# Mutating a minibinder against a DNA alkylation repair enzyme

The starting design is a 67-residue helical minibinder that sits on a mostly helical surface of a DNA alkylation repair enzyme from the Bacteroidota/Chlorobiota group.

Target sequence (possibly a single domain): MLILLTWFQEAEKAADQAQQKKIYQLYLQNSTRVNNWDLVDLTAPGIVGAYLLAHPEEKKLLNTLVLSKNLWQQRIAMLATYPFIKVGQLSVALDVAQKLLFHPHDLMHKAVGWMLREVGKVDENVLLEFLRSHYQELPRTTLRYAIERFPEQQRKQLLLGNFT

Starting binder: SAEEVYEIIEELFGAAGYLFDSLEEAVDYAKQLFERYIDEIDDEEEKKEFEEKMVEIIKEQMEKYKQ

Here is the predicted structure of the unmutated complex.
Amino acid sequence: MLILLTWFQEAEKAADQAQQKKIYQLYLQNSTRVNNWDLVDLTAPGIVGAYLLAHPEEKKLLNTLVLSKNLWQQRIAMLATYPFIKVGQLSVALDVAQKLLFHPHDLMHKAVGWMLREVGKVDENVLLEFLRSHYQELPRTTLRYAIERFPEQQRKQLLLGNFT
Amino acid sequence: SAEEVYEIIEELFGAAGYLFDSLEEAVDYAKQLFERYIDEIDDEEEKKEFEEKMVEIIKEQMEKYKQ
């Protein structure tokens, strides 16, 4: 998987769209064999996120990954939203996060919380509204991750459900 | 070991440098990615040395991407 990230970087530098598509497809074909979270946390945004940002007609792939029974494909879906967050397309990330809120696995609680924190760096009010709307559904780990950069006193209030 | 983690950082950010607009952004992402490892370092001087080396590696890799 790391070699695919390097090849994708080279294809982006060369503006080689056909090669980018080949690497994207090969990454997805091998995503069911992923067992290393360090590789996913950069390969998902670096290959899948970057490709989908440039090809918005293919964004439905995120729903396919979310609906997968494979934990790592679900994590790929959440982390692939990072490039969308950076360019202000926050709804892409919030839609995926909402679909994964009820996931039982701690690795997903952390991934969702991490990307929600990134949403908050771009637009704090959008984050706070999402947290307020889903407070009763949020895993505690997800909430703690999402609010980590708030001042301590405010974090205590948010954990209690006070979103004023 | 720390050397193994440094090699992982070099490889990942050598390949992923294009995701980040600044060194600050890349370092912030790396701190989250390696959060568990960093939190397990008890010695504050050792933790500081690890974070400084991590920043140095990421900076070097991002400079290669922009060339």

The binder's first two helices and their connecting loop gather around target Leu42. Helix 1 also covers target Leu2, Leu5 and Gln9, helix 2 reaches Tyr82, Lys86 and Trp114, and helix 3 touches Gln9 and Lys13.

All structures and changes in binding here come from computation, not experiment. Each trial mutates the incumbent, the best design so far, and is compared with it.

## Trial 1: Y29I

Binder Tyr29, on helix 2, lies against target Leu42, Tyr82 and Trp114 and hydrogen-bonds to the backbone of Asp41. With isoleucine, the modelled interface deteriorates. No reliable placement emerges, plausibly because isoleucine lacks both the ring and the hydroxyl.

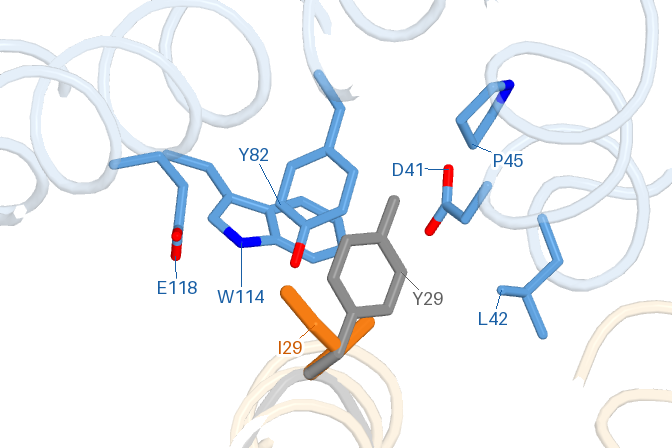
Y29I overlaid on the earlier pose, with the old side chain gray, the new one orange, and target residues including Asp41, Tyr82 and Trp114 blue. Throughout, dashed lines are the polar contacts of just the one model drawn; a bond that most other predictions lack is treated as absent in the text.

## Trial 2: A16K

Lysine replaces binder Ala16, a helix 1 residue touching target Leu42. The variant scores below the incumbent. Its position is uncertain, but a long, charged chain probably fits poorly against this leucine.

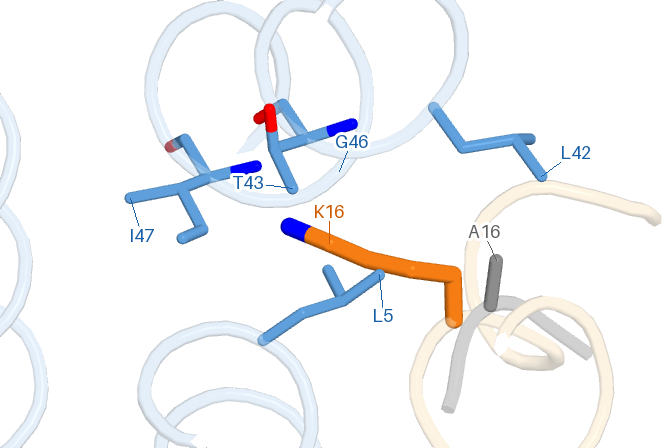
A16K overlaid on the earlier pose, near target Leu42, Gly46 and Ile47.

## Trial 3: L12Y

Binder Leu12 nestles among target Leu2, Leu39 and Leu42. Tyrosine here underperforms in silico. The variant does not dock convincingly, suggesting that this leucine cluster suits an aliphatic side chain better than a larger, polar-tipped ring.

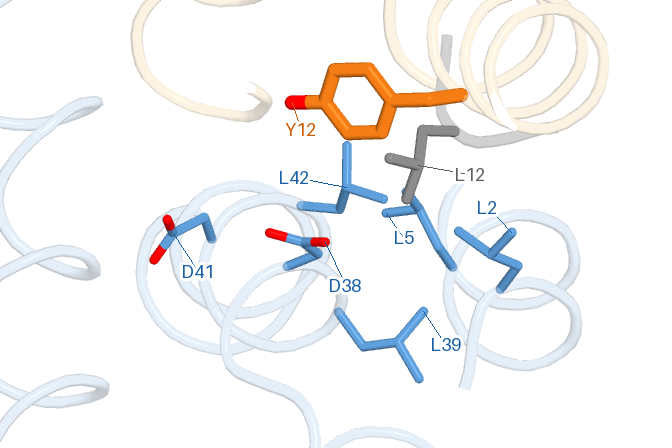
L12Y with target Leu2, Leu39 and Leu42.

## Trial 4: A15H

On helix 1, binder Ala15 rests against target Leu5. Changed to histidine, it comes out behind in the prediction. There is no dependable geometry to inspect, though the ring may be too bulky for the space.

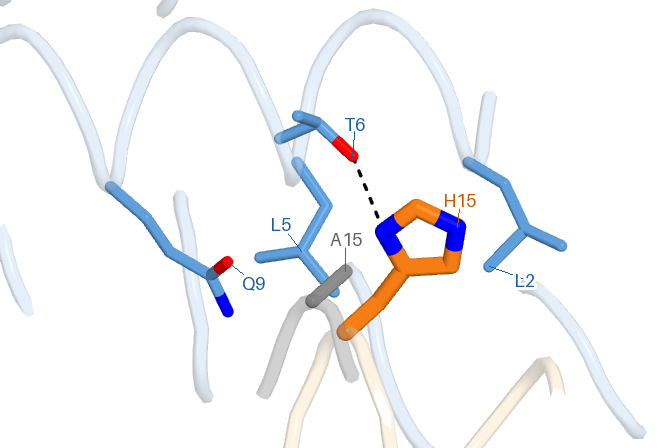
A15H beside target Leu2, Leu5, Thr6 and Gln9.

## Trial 5: Q32L

Binder Gln32, on helix 2, leans on target Trp114 and hydrogen-bonds to Arg117. The leucine variant scores below the incumbent. Its placement is unresolved, and losing the amide's hydrogen bond is a likely cost.

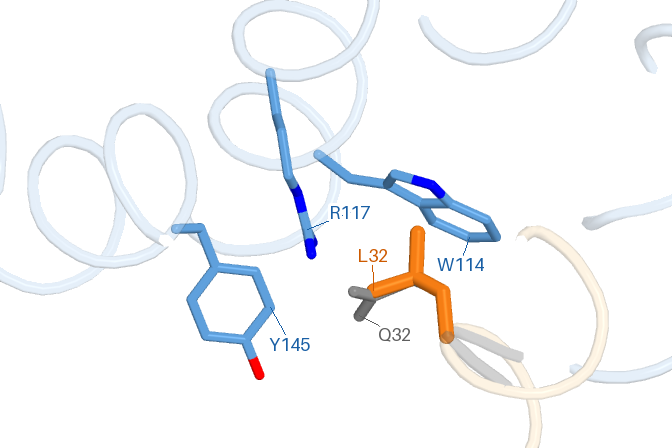
Q32L overlaid on the earlier pose, with target Trp114, Arg117 and Tyr145.

## Trial 6: Y29L

Leucine takes the place of binder Tyr29, which contacts target Asp41, Leu42, Tyr82 and Trp114. The mutation underperforms in silico, leaving no trustworthy arrangement. As with isoleucine, hydrophobic character alone seems insufficient.

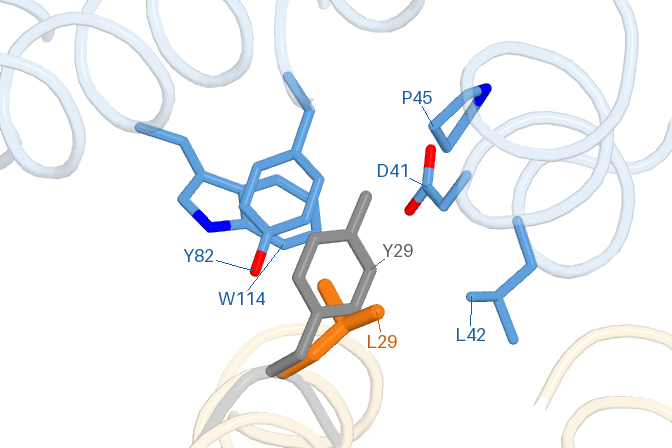
Y29L overlaid on the earlier pose, among target Asp41, Leu42, Tyr82 and Trp114.

## Trial 7: Q32Y

Binder Gln32, the partner of target Trp114 and Arg117, now becomes tyrosine. The modelled interface deteriorates, and the binder cannot be placed with confidence. Taken with leucine, this suggests a preference for glutamine's flexible, polar side chain.

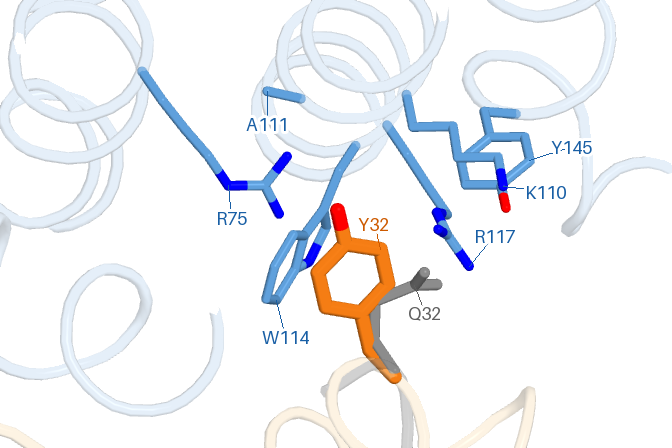
Q32Y overlaid on the earlier pose, near target Trp114, Arg117 and Tyr145.

## Trial 8: E25D

On helix 2, binder Glu25 hydrogen-bonds to target Tyr82 and lies along Lys86, forming a salt bridge with it. Aspartate scores about level with the incumbent and is not kept. The shorter acid retains only the salt bridge, so the other contacts may be dispensable.

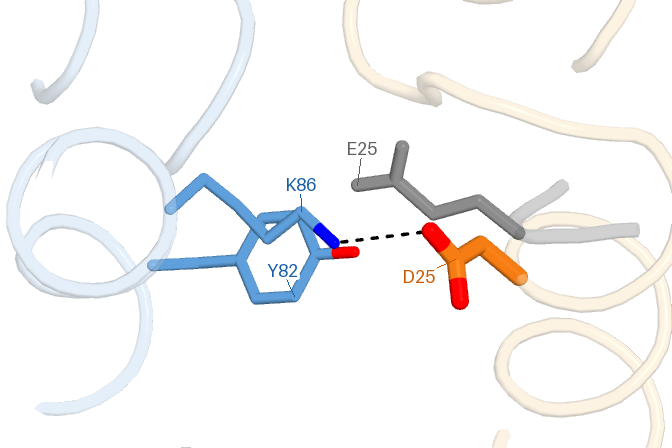
E25D with target Tyr82 and Lys86.

## Trial 9: Y29H

Histidine replaces binder Tyr29, whose ring meets target Leu42, Tyr82 and Trp114 while its hydroxyl bonds to Asp41. The variant comes out behind in the prediction, with no settled orientation. All three replacements are shorter than tyrosine, so its reach to the target backbone probably matters.

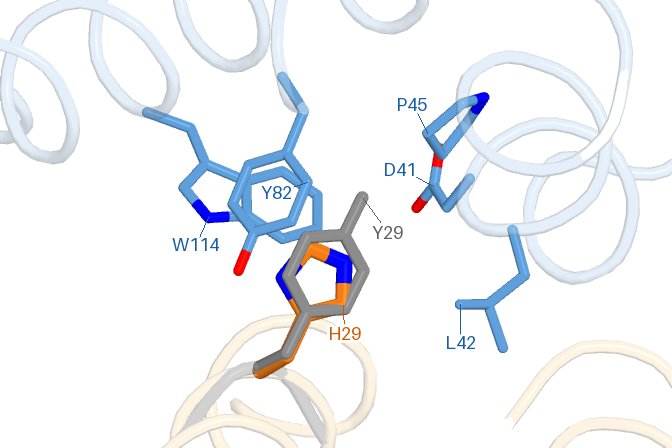
Y29H overlaid on the earlier pose, with target Asp41, Tyr82 and Trp114.

## Trial 10: E11L

Binder Glu11, on helix 1, touches target Leu2. With leucine, the modelled interface is essentially unchanged, and the incumbent stays. The new side chain also meets Leu2, so making this contact more hydrophobic apparently adds little.

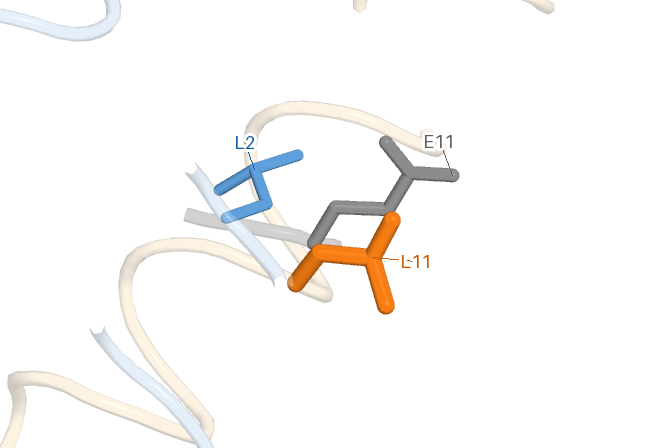
E11L beside target Leu2.

## Trial 11: I8R

Binder Ile8, on helix 1, has no consistent contact with the target. Arginine here outperforms the incumbent in silico by a wide margin and is carried forward.

Arg8 forms a salt bridge with target Asp38, the likely source of the gain: a long, positive side chain reaches an acid that isoleucine cannot pair with. Further along, binder Ala15 trades target Leu5 for Leu2, and the Gly17 backbone bonds to target Gln9. Binder Tyr18 gains target Lys13 but loses its hydrogen bond to Gly46, while binder Phe13 leaves Leu42.

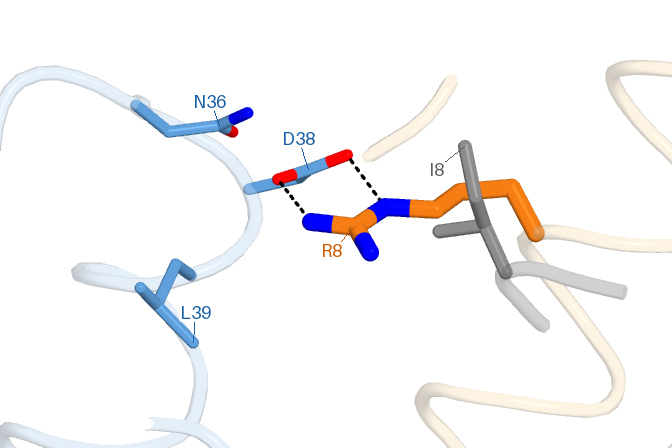
I8R with target Asn36, Asp38 and Leu39.

## Trial 12: G17A

Binder Gly17 hydrogen-bonds through its backbone to target Gln9. With alanine, the modelled interface improves, and the mutation joins I8R in the incumbent.

The backbone bond persists. Binder Phe13, Gly14 and Ala15 pick up contacts with target Leu42, Gln9 and Leu5 respectively, while binder Leu12 and Tyr18 lose target Leu2 and Lys13. Alanine favors helices more than glycine does, so it may steady helix 1.

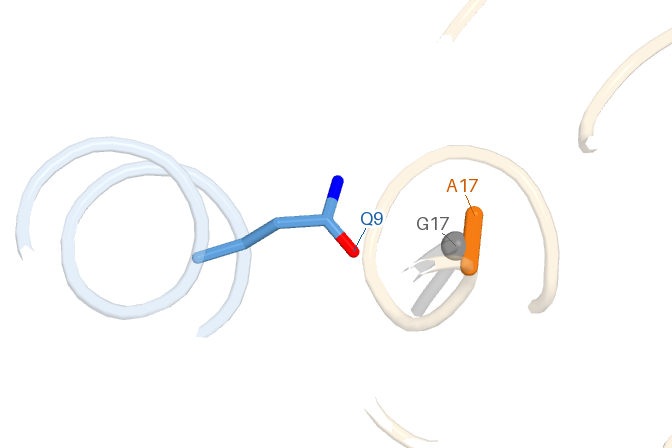
G17A next to target Gln9.

## Trial 13: L33Y

In the incumbent, Leu33 on helix 2 fits against target Trp37, Asp38, Asp41 and Leu42. The tyrosine variant scores far below it.

Tyr33 keeps only Asp38, and the binder shifts. Helix 1 finds new contacts with target Leu2, Gln9 and the Leu42 backbone, but binder Arg8 and Leu12 lose Asp38, and Phe13 loses Leu42. The larger ring probably pushes the binder out of register.

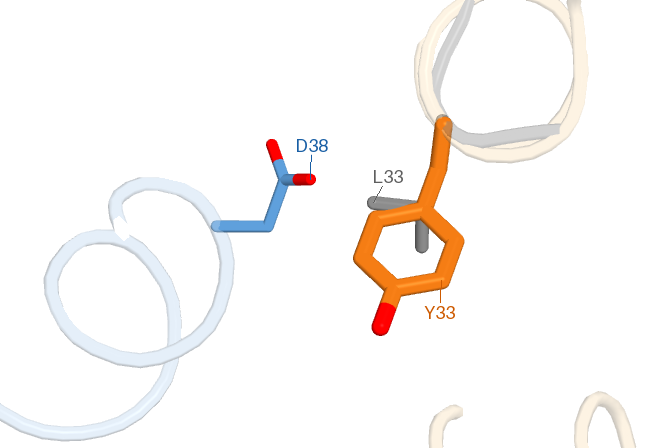
L33Y at target Asp38, with the old binder overlaid on the new pose.

## Trial 14: F20E

Binder Phe20, in the loop after helix 1, covers target Leu42. Glutamate comes out far behind in the prediction. No credible docking results, presumably because a charged group is a poor substitute for a ring on this hydrophobic patch.

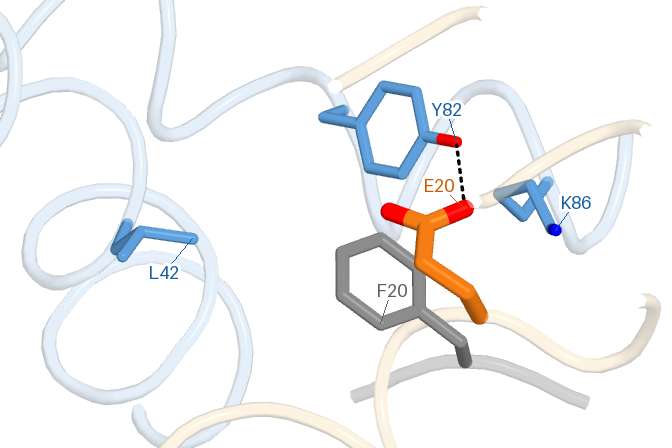
F20E with target Leu42, Tyr82 and Lys86.

## Trial 15: E35P

Binder Glu35, on helix 2, hydrogen-bonds to target Tyr145. Proline roughly ties with the incumbent in silico and is not adopted. It makes no lasting target contact, and binder Phe13 and Leu33 lose target Leu42 and Asp38 respectively. The hydrogen bond appears to contribute little.

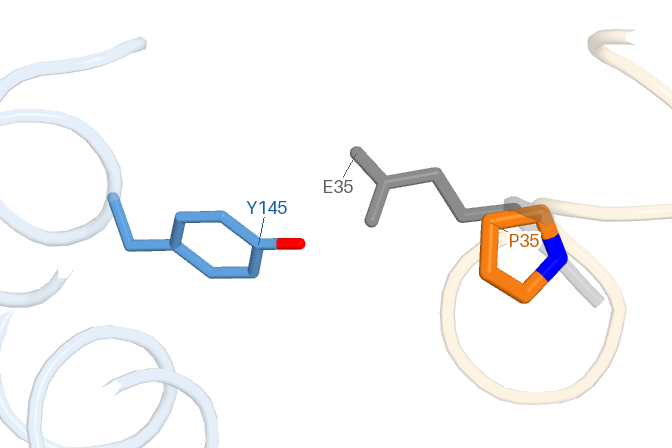
E35P near target Tyr145.

## Trial 16: Y65L

On helix 3, binder Tyr65 lies across target Gln9 and Lys13, with a backbone hydrogen bond to the latter. With leucine, the modelled interface deteriorates sharply. The complex is too uncertain to read, but leucine may be unable to span the surface that the ring covers.

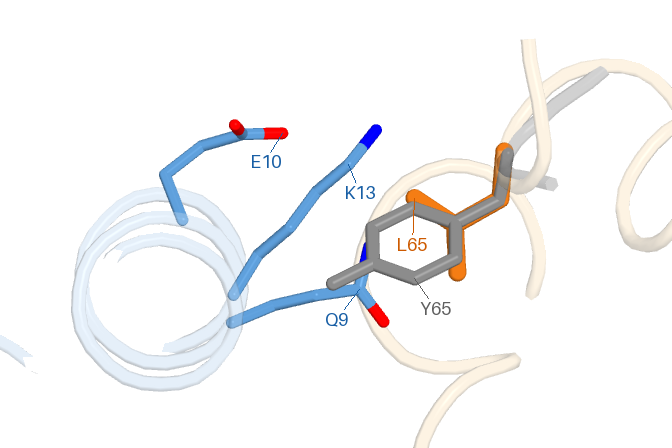
Y65L overlaid on the earlier pose, with target Gln9, Glu10 and Lys13.

## Trial 17: A16Y

Tyrosine replaces binder Ala16, still against target Leu42. The variant underperforms heavily in silico and has no well-defined placement. Lysine and tyrosine differ chemically but are both large, which points to limited room.

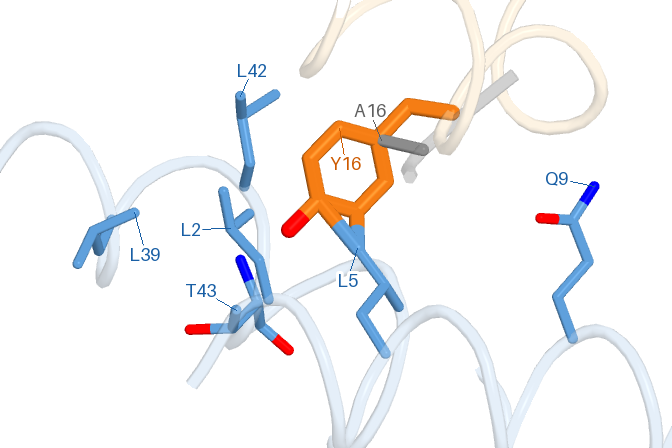
A16Y among target Leu5, Leu39, Leu42 and Thr43.

## Trial 18: Y29L

This mutation returns, now alongside I8R and G17A, with binder Tyr29 still engaging target Asp41, Leu42, Tyr82 and Trp114. It scores far below the incumbent. The docking is again unreliable, so those mutations apparently cannot compensate for losing tyrosine.

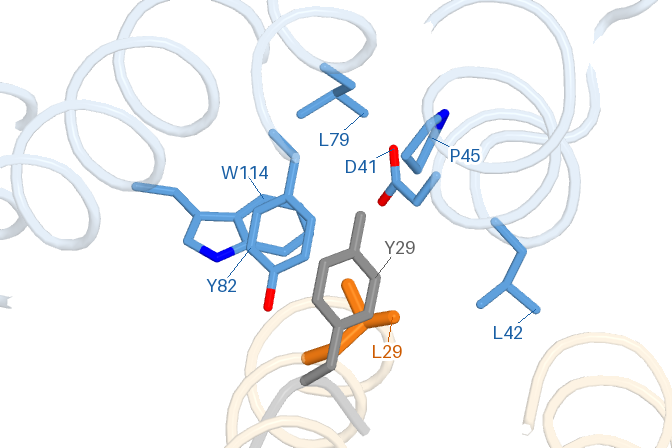
Y29L with target Asp41, Leu42, Tyr82 and Trp114.

## Trial 19: E11S

Binder Glu11, still touching target Leu2, becomes serine. The variant comes out ahead in the prediction and becomes the incumbent. Ser11 only grazes Leu2, and the contacts do not explain why serine helps where leucine is neutral.

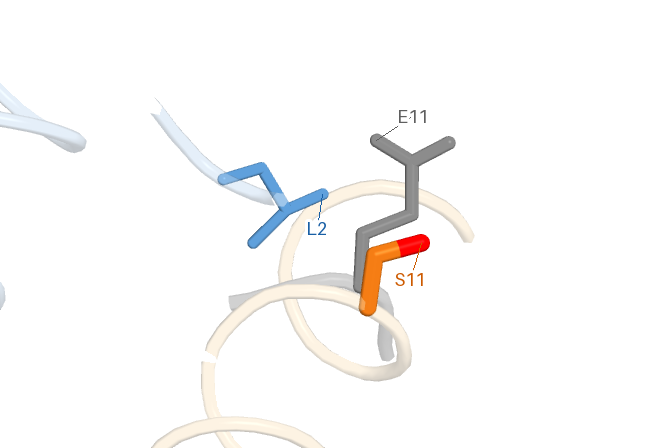
E11S beside target Leu2.

## The design with I8R, G17A and E11S

The best design overall carries these three mutations and scores far above the start, with a confidently predicted interface.

Final binder: SAEEVYERIESLFGAAAYLFDSLEEAVDYAKQLFERYIDEIDDEEEKKEFEEKMVEIIKEQMEKYKQ

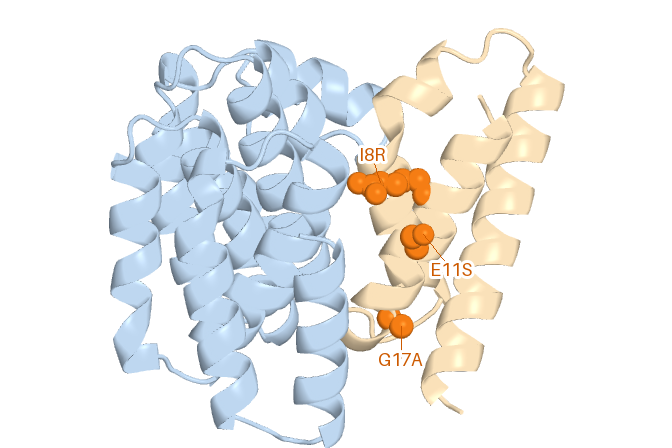
The final complex, with the target pale blue, the binder pale orange, and the side chains from I8R, G17A and E11S as orange spheres.

## What this target wants from a binder

The predictions favor close hydrophobic cover of target Leu42, supplied by binder Leu12, Phe13, Ala16, Phe20, Tyr29 and Leu33. Tyrosine is preferred at binder position 29, where it meets target Tyr82 and Trp114 and bonds to the Asp41 backbone, and at position 65, against target Gln9.

Around that core, they favor arginine at binder position 8 to pair with target Asp38, glutamine at 32 for target Trp114 and Arg117, alanine at 15 and 17, and serine at 11. Either acid at binder position 25 can pair with target Lys86, and position 35 appears tolerant.

The changes to avoid, by these predictions, are bulk at binder positions 15 and 16, tyrosine in place of Leu12 or Leu33, an acid at 20, leucine or tyrosine at 32, and shorter substitutes for Tyr29 or Tyr65.